# Designing a minibinder against a bacterial DUF3224 domain-containing protein

Target sequence: MSQQHVAGPFDVTVTPQGQPEVRDGVTTGRMAIDKRYHGELEGTGVGEMLSAMTTTEGSAGYVAIERVSGTLQGKRGSFVVQHSGTMARGAQALSITVVPDSGTGELAGIAGTMHIRIEERKHFYEFDFILPQA

Starting binder sequence: DEEDDDDLSDEEVEELLKEFKRLFKELKKRAKDNPEIKDLVKKFPFAMPVYLFFGDLSLVKKFIKLAKKFQ

Backbone model:
Amino acid sequence: MSQQHVAGPFDVTVTPQGQPEVRDGVTTGRMAIDKRYHGELEGTGVGEMLSAMTTTEGSAGYVAIERVSGTLQGKRGSFVVQHSGTMARGAQALSITVVPDSGTGELAGIAGTMHIRIEERKHFYEFDFILPQA
Amino acid sequence: DEEDDDDLSDEEVEELLKEFKRLFKELKKRAKDNPEIKDLVKKFPFAMPVYLFFGDLSLVKKFIKLAKKFQ
């Protein structure tokens, strides 16, 4: 099986849910993620996010689970990705990977990783994936 | 339905973030004396991290709009 690559723009809105908690200077919270993917991945991303920020400027972290639903190069289905993101005084590290065996429909068996690229304040996904042969 | 951030210049984004930081700092100081201000400040602590991780200015913009009611 060979790895495929798609890229395109997406829109995202992140919405606070409930009340943040502050404990010993660290704030934790819950947020909803709503994305619209465009291009060869066309569809929606709906997710939930747990986040933390500290008193150090530019330091924060989050984890999330996001269900992506729509079409990938014309194949219809869904899959789930898990996020882990950190920022350490401005230095960002981000991992977004497909949850094993989360693919449905024509996307059954999908595995892969997604990257986010920001170019002139526009958000682009880059998705590297493998689909089993039918 | 969302404001198009693609039309903002780097300078315009920088001014928006500067305004957010100014208003958030000001209202945080007043929060202990005003329950409406306290509630507003408690809802938006993640506005800057959301921008930094996702490039999403919606929370920053929403805070500024609501915060101006207390100017």

All structures and effects here come from computer prediction, and real binding may differ.

## Helix 3 and its flanks

Problem 1. The binder takes proline in place of Leu52, which rests on the target's Met87, and threonine in place of Asp56, which touches the target's Val12 and hydrogen-bonds to its Val14 backbone. Which way does predicted binding move?

Solution. Downward, and no reliable pose emerges. Proline may disrupt helix 3, though neither substitution is tested alone. The starting design remains the reference, the best so far.

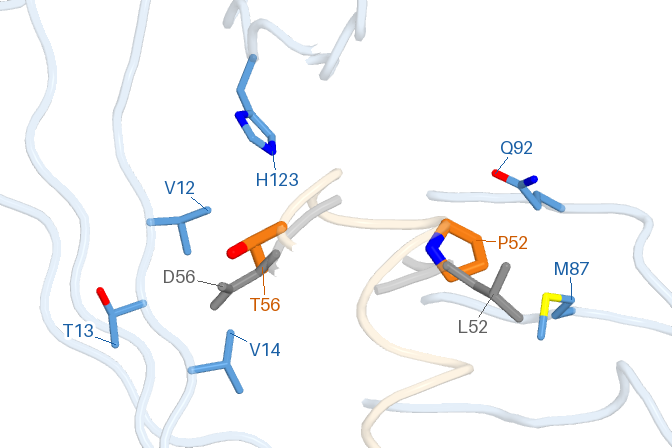
Proline in place of Leu52 and threonine in place of Asp56, near the target's Val12, Val14 and Met87, with old side chains gray, new ones orange and target residues blue. Throughout, dashed lines are the polar contacts of just the one model drawn; only those that persist from model to model count as bonds in the text.

Problem 2. Consider lysine in place of Asp39, which has no lasting target contact, and arginine in place of Leu52, beside the target's Met87. Does this raise, lower or preserve predicted binding?

Solution. It raises it, and both substitutions enter the reference. Arg52 keeps the Met87 contact, probably through its long hydrocarbon stem, and adds a backbone hydrogen bond with the target's Gln92. Lys39 makes no lasting contact, but could contribute indirectly.

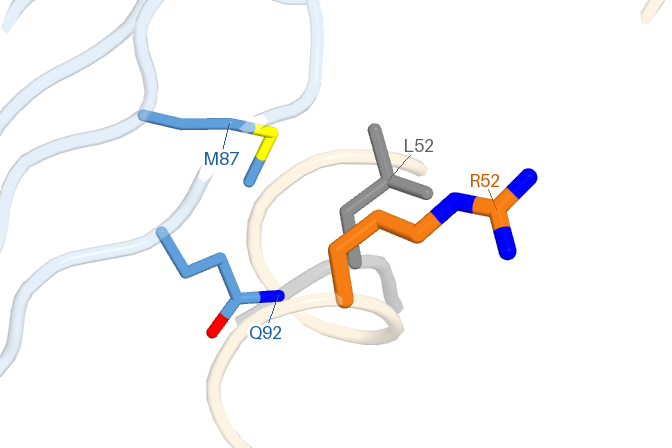
Arginine in place of Leu52, with the target's Met87 and Gln92.

Problem 3. This mutant has methionine in place of Phe46, which spreads over the target's Thr27 to Gly29, Met31 and Ser51 to Met53. It also has leucine in place of the binder's Phe53, which lies against the target's Tyr62 and Gly85 to Met87. Is it predicted to attach better?

Solution. No, less well. Met46 retains only the target's Met31, Ser51 and Met53, while Leu53 touches its Tyr62 and Gln92. Both side chains seem to cover too little of the strand surface.

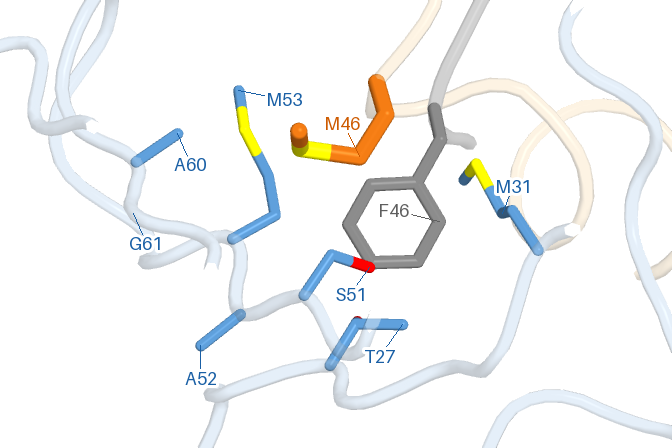
Methionine in place of Phe46, with the target's Thr27, Met31 and Ser51 to Met53.

Problem 4. The binder takes serine in place of Asp6, near its like charge, the target's Asp11; valine in place of Pro45, on the target's Pro20 and Thr27; and glutamate in place of Tyr51, which grazes the target's Arg121. Tyrosine in place of Phe54 alters a ring lying among the target's Val12, Val14, Ile33, Met49 and Tyr62. Is the interaction likely to be reinforced?

Solution. No, it is predicted to be undermined. Glu51 gains a salt bridge with Arg121 and Tyr54 a hydrogen bond with Tyr62, but the binder's Asp10 stops packing against Arg121. New polar bonds may not repay the cost of shedding water, though no single culprit can be identified.

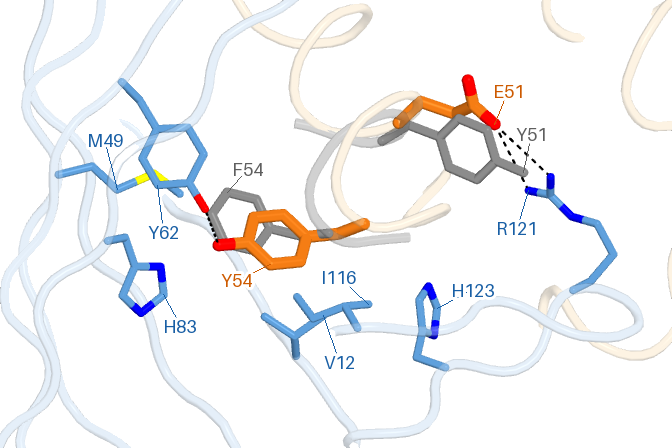
Tyrosine in place of Phe54 and glutamate in place of Tyr51, with the target's Met49, Tyr62 and Arg121.

## Around the target's Val12 to Pro16

Problem 5. In helix 2, arginine in place of Lys43 changes a residue that skims the target's Pro16. In helix 4, valine in place of Leu59 shortens one that presses on it. Is predicted binding strength sacrificed?

Solution. Yes, and the reference stands. Arg43 still only skims Pro16, while Val59 leaves it and just reaches the target's Val14. Lost packing may matter in this setting, but arginine could also be responsible.

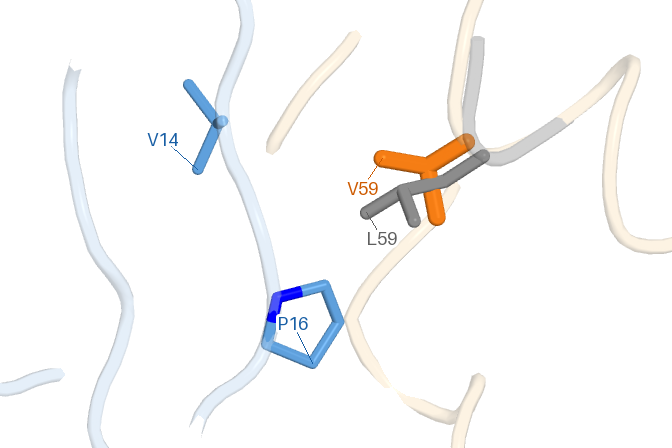
Valine in place of Leu59, with the target's Val14 and Pro16.

Problem 6. This mutant has methionine in place of Phe53 and leucine in place of Phe54, replacing rings that both touch the target's Tyr62. It adds threonine in place of Asp56, beside the target's Val12 to Val14, and glutamine in place of Lys62, which has no stable contact. Indicate the direction of any predicted change in binding.

Solution. Upward, and all four substitutions are kept. The binder's Met53 preserves the old ring's contacts, and Leu54 fits against the target's Met49 and Tyr62, with a backbone hydrogen bond to its His123. Thr56 and Gln62 hydrogen-bond to the backbone of the target's Val12 and Val14, respectively. Better pairing with this strand may help, but the credit is shared.

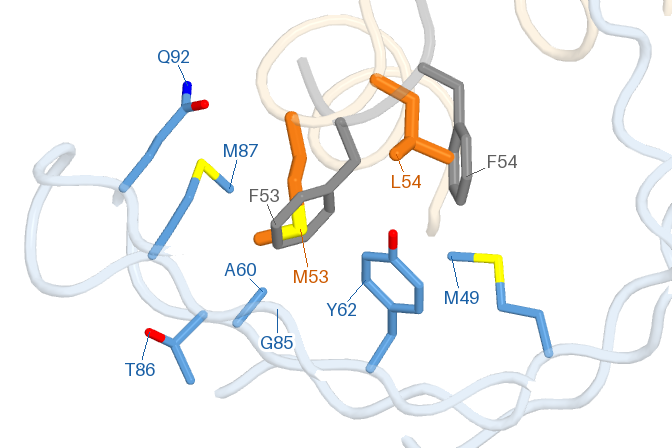
Methionine in place of Phe53 and leucine in place of Phe54, with the target's Met49, Tyr62 and Met87.

## The binder's loops and nearby helices

Problem 7. Consider asparagine in place of Leu8, which shares a backbone hydrogen bond with the target's Arg121, and leucine in place of Phe46, spanning the target's strands around Gly29 and Ser51. Does predicted binding rise, fall or hold?

Solution. It falls sharply. Asn8 keeps the bond, but Leu46 touches only the target's Thr27, Met31 and Met53. As with methionine, the likely problem is losing a flat ring suited to lying over small residues.

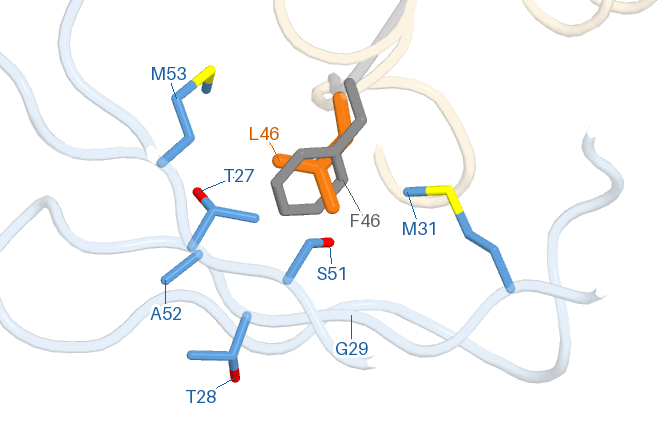
Leucine in place of Phe46, with the target's Thr27 to Gly29, Met31 and Ser51 to Met53.

Problem 8. With lysine in place of Leu8, bonded to the target's Arg121, and tyrosine in place of Phe44, resting on the target's Pro16, is the binder expected to attach better?

Solution. No, about as before, so the reference is unchanged. Both contacts survive. A backbone bond need not depend on the side chain, and either aromatic ring can lie against proline.

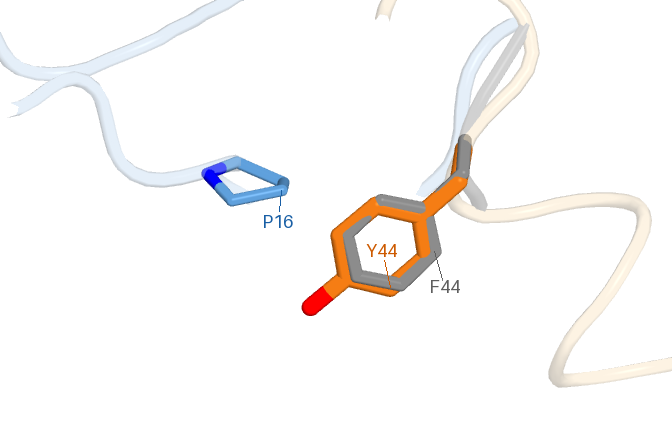
Tyrosine in place of Phe44, with the target's Pro16.

Problem 9. The binder takes serine in place of Asp6, which touches the target's Lys122 near its Asp11, and valine in place of Leu59, now against the target's Val14 and Pro16. Is the interaction likely to be reinforced?

Solution. Yes, the prediction improves, and both substitutions are carried forward. Ser6 stays on Lys122 without a charge to repel Asp11. Val59 now holds both Val14 and Pro16, and the binder's Gln62 gains the target's Thr15. Both substitutions appeared in weaker mutants earlier, so their value probably depends on their surroundings.

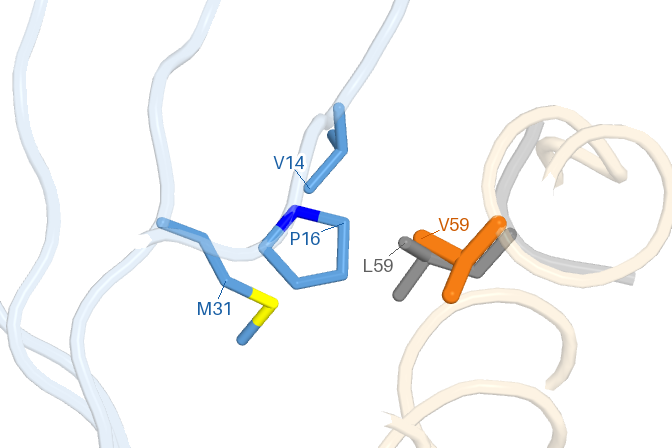
Valine in place of Leu59, with the target's Val14, Pro16 and Met31.

Problem 10. This mutant has lysine in place of Ser6, on the target's Lys122, and methionine in place of Gln62, which touches the target's Thr15 and hydrogen-bonds to its Val14 backbone. Does it sacrifice predicted strength?

Solution. No, strength is roughly preserved, and neither is adopted. Lys6 makes only glancing contacts. Met62 gives up the hydrogen bond but lies against the target's Thr15 and Pro16, perhaps an even trade.

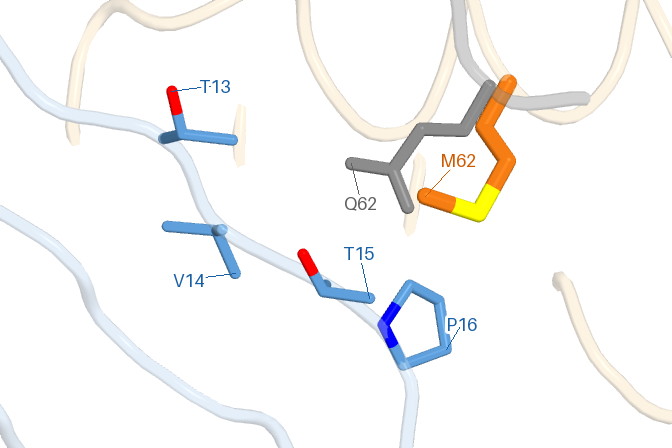
Methionine in place of Gln62, with the target's Thr13 to Pro16.

Problem 11. The binder takes histidine in place of Asp4, near the target's Asp11; aspartate in place of Val13, on its Arg121; leucine in place of Pro49, on its Met53; and glutamate in place of Val59, on its Val14 and Pro16. Which way does predicted binding move?

Solution. Steeply downward. Leu49 reaches the target's Met49, Ala60 and Met87, but Glu59 barely meets the target, and the binder's Leu8 and Asp10 lose their bonds to Arg121. A charge facing a nonpolar patch and a loosened hold on that arginine are plausible causes.

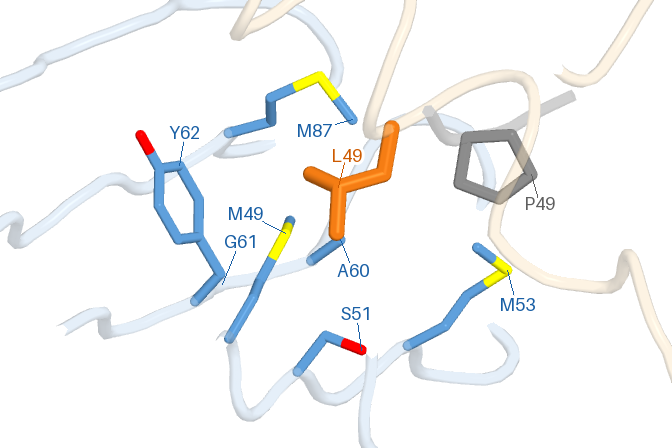
Leucine in place of Pro49, with the target's Met49, Met53, Ala60 and Met87.

Problem 12. Consider glutamate in place of Tyr51, which brushes the target's Arg121, and leucine in place of Gly55, which lightly touches the target's Ile118 and His123. Does this raise, lower or preserve predicted binding?

Solution. It lowers it greatly, leaving no trustworthy pose. Glu51 allowed a pose in Problem 4, so suspicion falls on Leu55. The loop after helix 3 may need glycine's small size or backbone freedom.

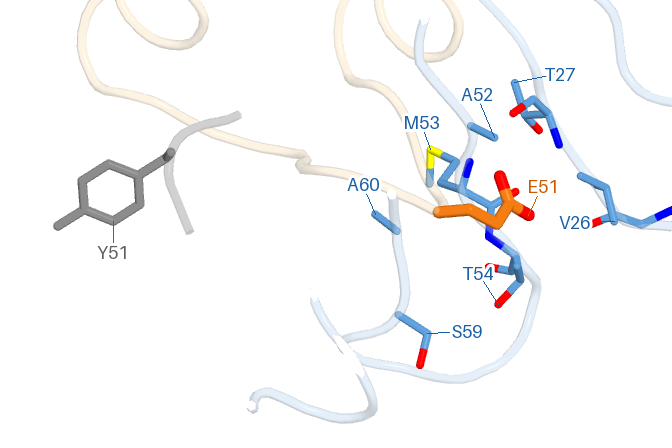
Glutamate in place of Tyr51, with the mutant overlaid on the reference's pose and the target's Thr27, Ala52 and Met53 drawn.

Problem 13. This mutant has proline in place of Asp10, which salt-bridges the target's Arg121, and leucine in place of Lys39, barely reaching its Gln19. It also has leucine in place of Phe44, on the target's Pro16, and lysine in place of Arg52, beside its Met87 and Gln92. Is it predicted to attach better?

Solution. No, much less well. Lys52 keeps arginine's contacts and Leu39 settles on Gln19, but the salt bridge disappears and Leu44 leaves Pro16. Those losses probably dominate.

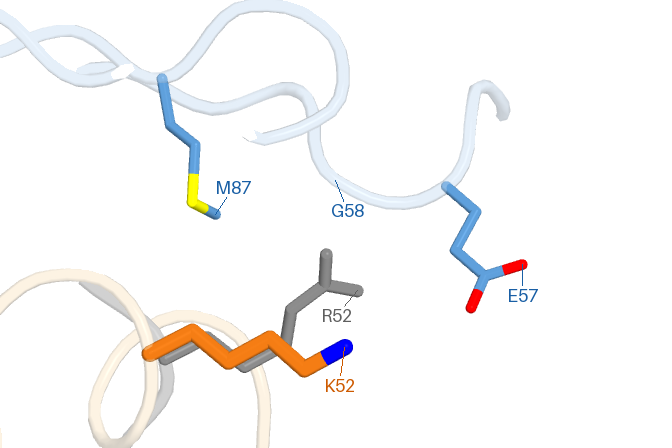
Lysine in place of Arg52, with the target's Glu57, Gly58 and Met87.

## The target's Arg121 loop and the neighbouring strands

Problem 14. The binder takes glutamate in place of Asp7, which has no regular contact, and threonine in place of Ser9, which grazes the target's Arg121. Is the interaction likely to be reinforced?

Solution. No, it is predicted to stay much as it is, and the reference stays too. These conservative substitutions leave the sparse contacts unchanged.

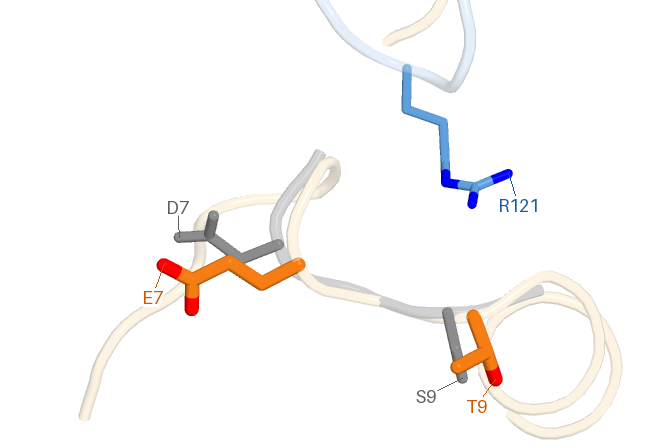
Threonine in place of Ser9 and glutamate in place of Asp7, with the target's Arg121.

Problem 15. This mutant has tyrosine in place of the binder's Met53, against the target's Tyr62 and Gly85 to Met87. It also has arginine in place of Ser58, which touches the target's Thr13 and hydrogen-bonds to its Val14 backbone. Is predicted strength sacrificed?

Solution. Yes, heavily, and no dependable pose is found. Phenylalanine fitted at 53, so a ring alone is an unlikely explanation. Tyrosine's hydroxyl may be unwelcome there, or arginine may crowd the strand.

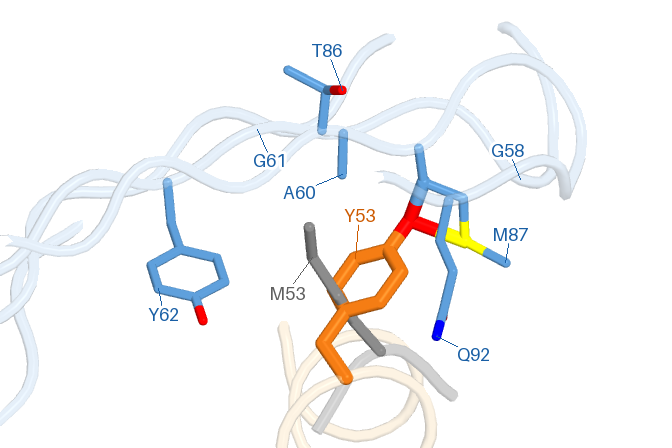
Tyrosine in place of the binder's Met53, with the target's Tyr62, Met87 and Gln92.

Problem 16. For aspartate in place of Ser6, on the target's Lys122, and serine in place of Val13, on its Arg121, indicate the direction of any predicted change in binding.

Solution. There is no clear change, and neither is kept. Asp6 only brushes the target, while Ser13 hydrogen-bonds to Arg121. The effects may cancel, or position 6 may matter little.

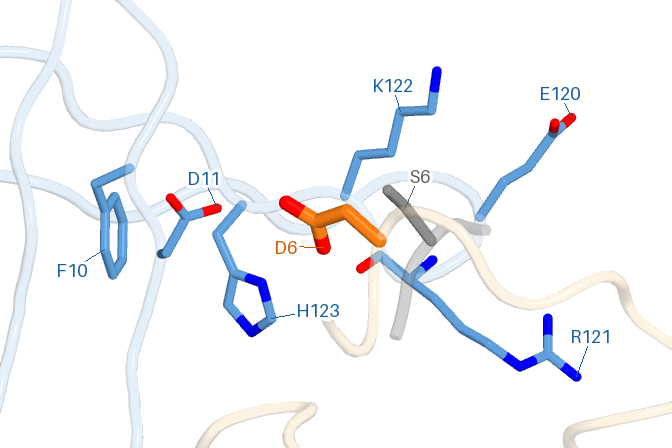
Aspartate in place of Ser6, with the target's Asp11 and Arg121 to His123.

Problem 17. Consider asparagine in place of Asp5 and methionine in place of Leu8, both beside the target's Arg121. Add aspartate in place of Lys42, skimming the target's Gln19 and Pro20, and threonine in place of Ser58, bonded to its Val14 backbone. Does predicted binding rise, fall or hold?

Solution. It holds, and the reference is retained. Asn5 moves against Arg121, Met8 keeps the backbone bond, and Asp42 remains peripheral. Thr58 preserves serine's contacts, suggesting that either small hydroxyl side chain serves.

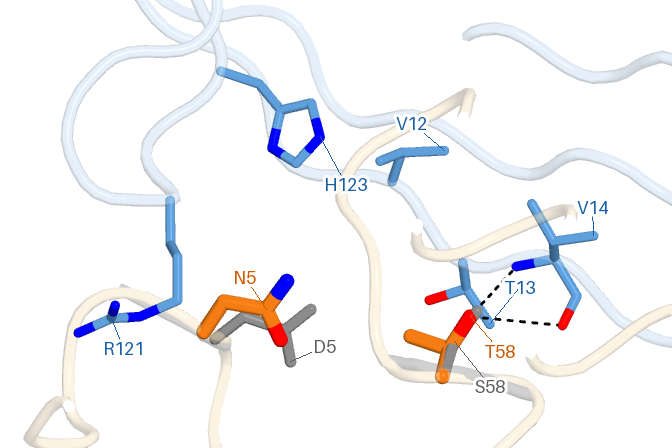
Threonine in place of Ser58 and asparagine in place of Asp5, with the target's Thr13, Val14 and Arg121.

Problem 18. The binder takes proline in place of Asp4, near the target's Asp11, and methionine in place of Pro49, on the target's Met53. Is it expected to attach better?

Solution. Yes, and this becomes the reference. The binder's Met49 lies against the target's Met49, Met53 and Ala60, probably filling nonpolar space that proline could not reach. Pro4 makes no lasting contact, but removing a like charge may also help.

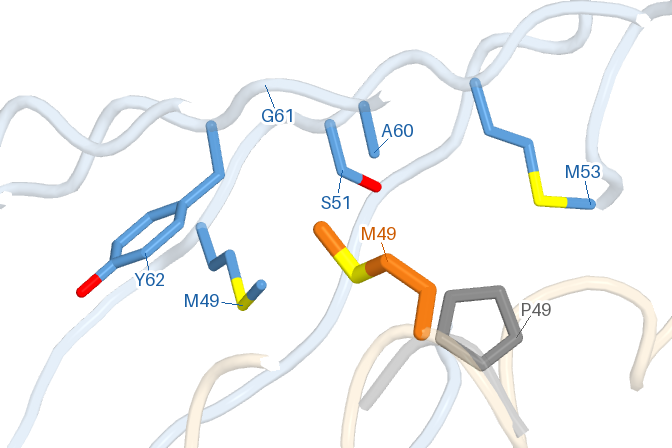
Methionine in place of Pro49, with the target's Met49, Met53 and Ala60.

Problem 19. This mutant has lysine in place of Phe24, in helix 1 without steady target contact, and glutamate in place of Lys42, skimming the target's Gln19 and Pro20. Is the interaction likely to be reinforced?

Solution. No, the prediction leaves it about as is, and neither is adopted. Both positions remain marginal to the interface, which probably explains their tolerance.

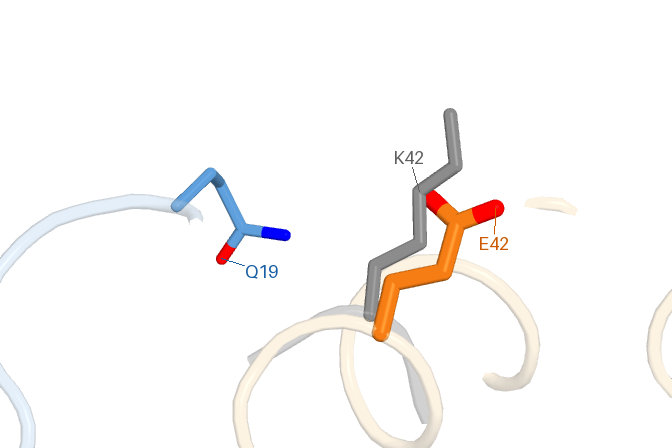
Glutamate in place of Lys42, with the target's Gln19.

## What this target wants

The best design is the mutant from Problem 18. It has a confidently modelled interface and is predicted to bind far better than the starting design.

Final binder sequence: DEEPDSDLSDEEVEELLKEFKRLFKELKKRAKDNPEIKKLVKKFPFAMMVYRMLGTLSVVKQFIKLAKKFQ

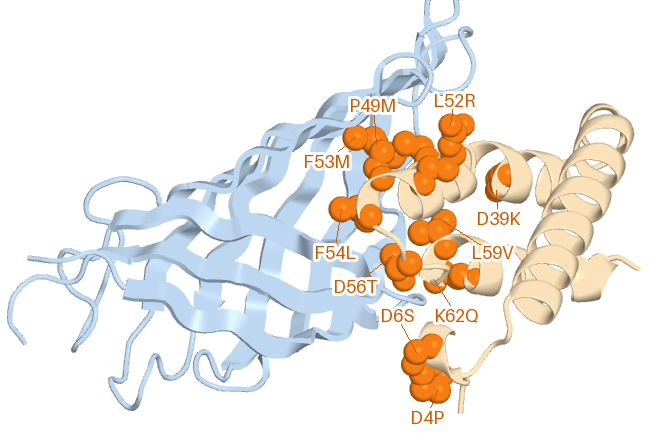
The final complex, with the target pale blue, the binder pale orange and side chains that differ from the start as orange spheres.

Because substitutions came in groups, individual preferences are inferences. The predictions favor a largely nonpolar helix 3 across the target's strands: a broad phenylalanine at binder position 46, flexible methionines at 49 and 53, and leucine at 54, with Val50 alongside. Arginine at 52 offers a long stem to the target's Met87.

Along the target's Val12 to Pro16, they favor small hydroxyl side chains at binder positions 56 and 58, glutamine or methionine at 62, a nonpolar residue at 59 and an aromatic ring at 44. They also favor keeping Gly55, and holding the target's Arg121 through the binder's Asp10 salt bridge and the backbone bond at position 8.

They argue against losing the ring at 46, proline at 10 or 52, bulk at 55 or 58, tyrosine at 53, and negative charge at 51 or 59. Binder positions 7, 9, 24 and 42 appear tolerant of the substitutions tried.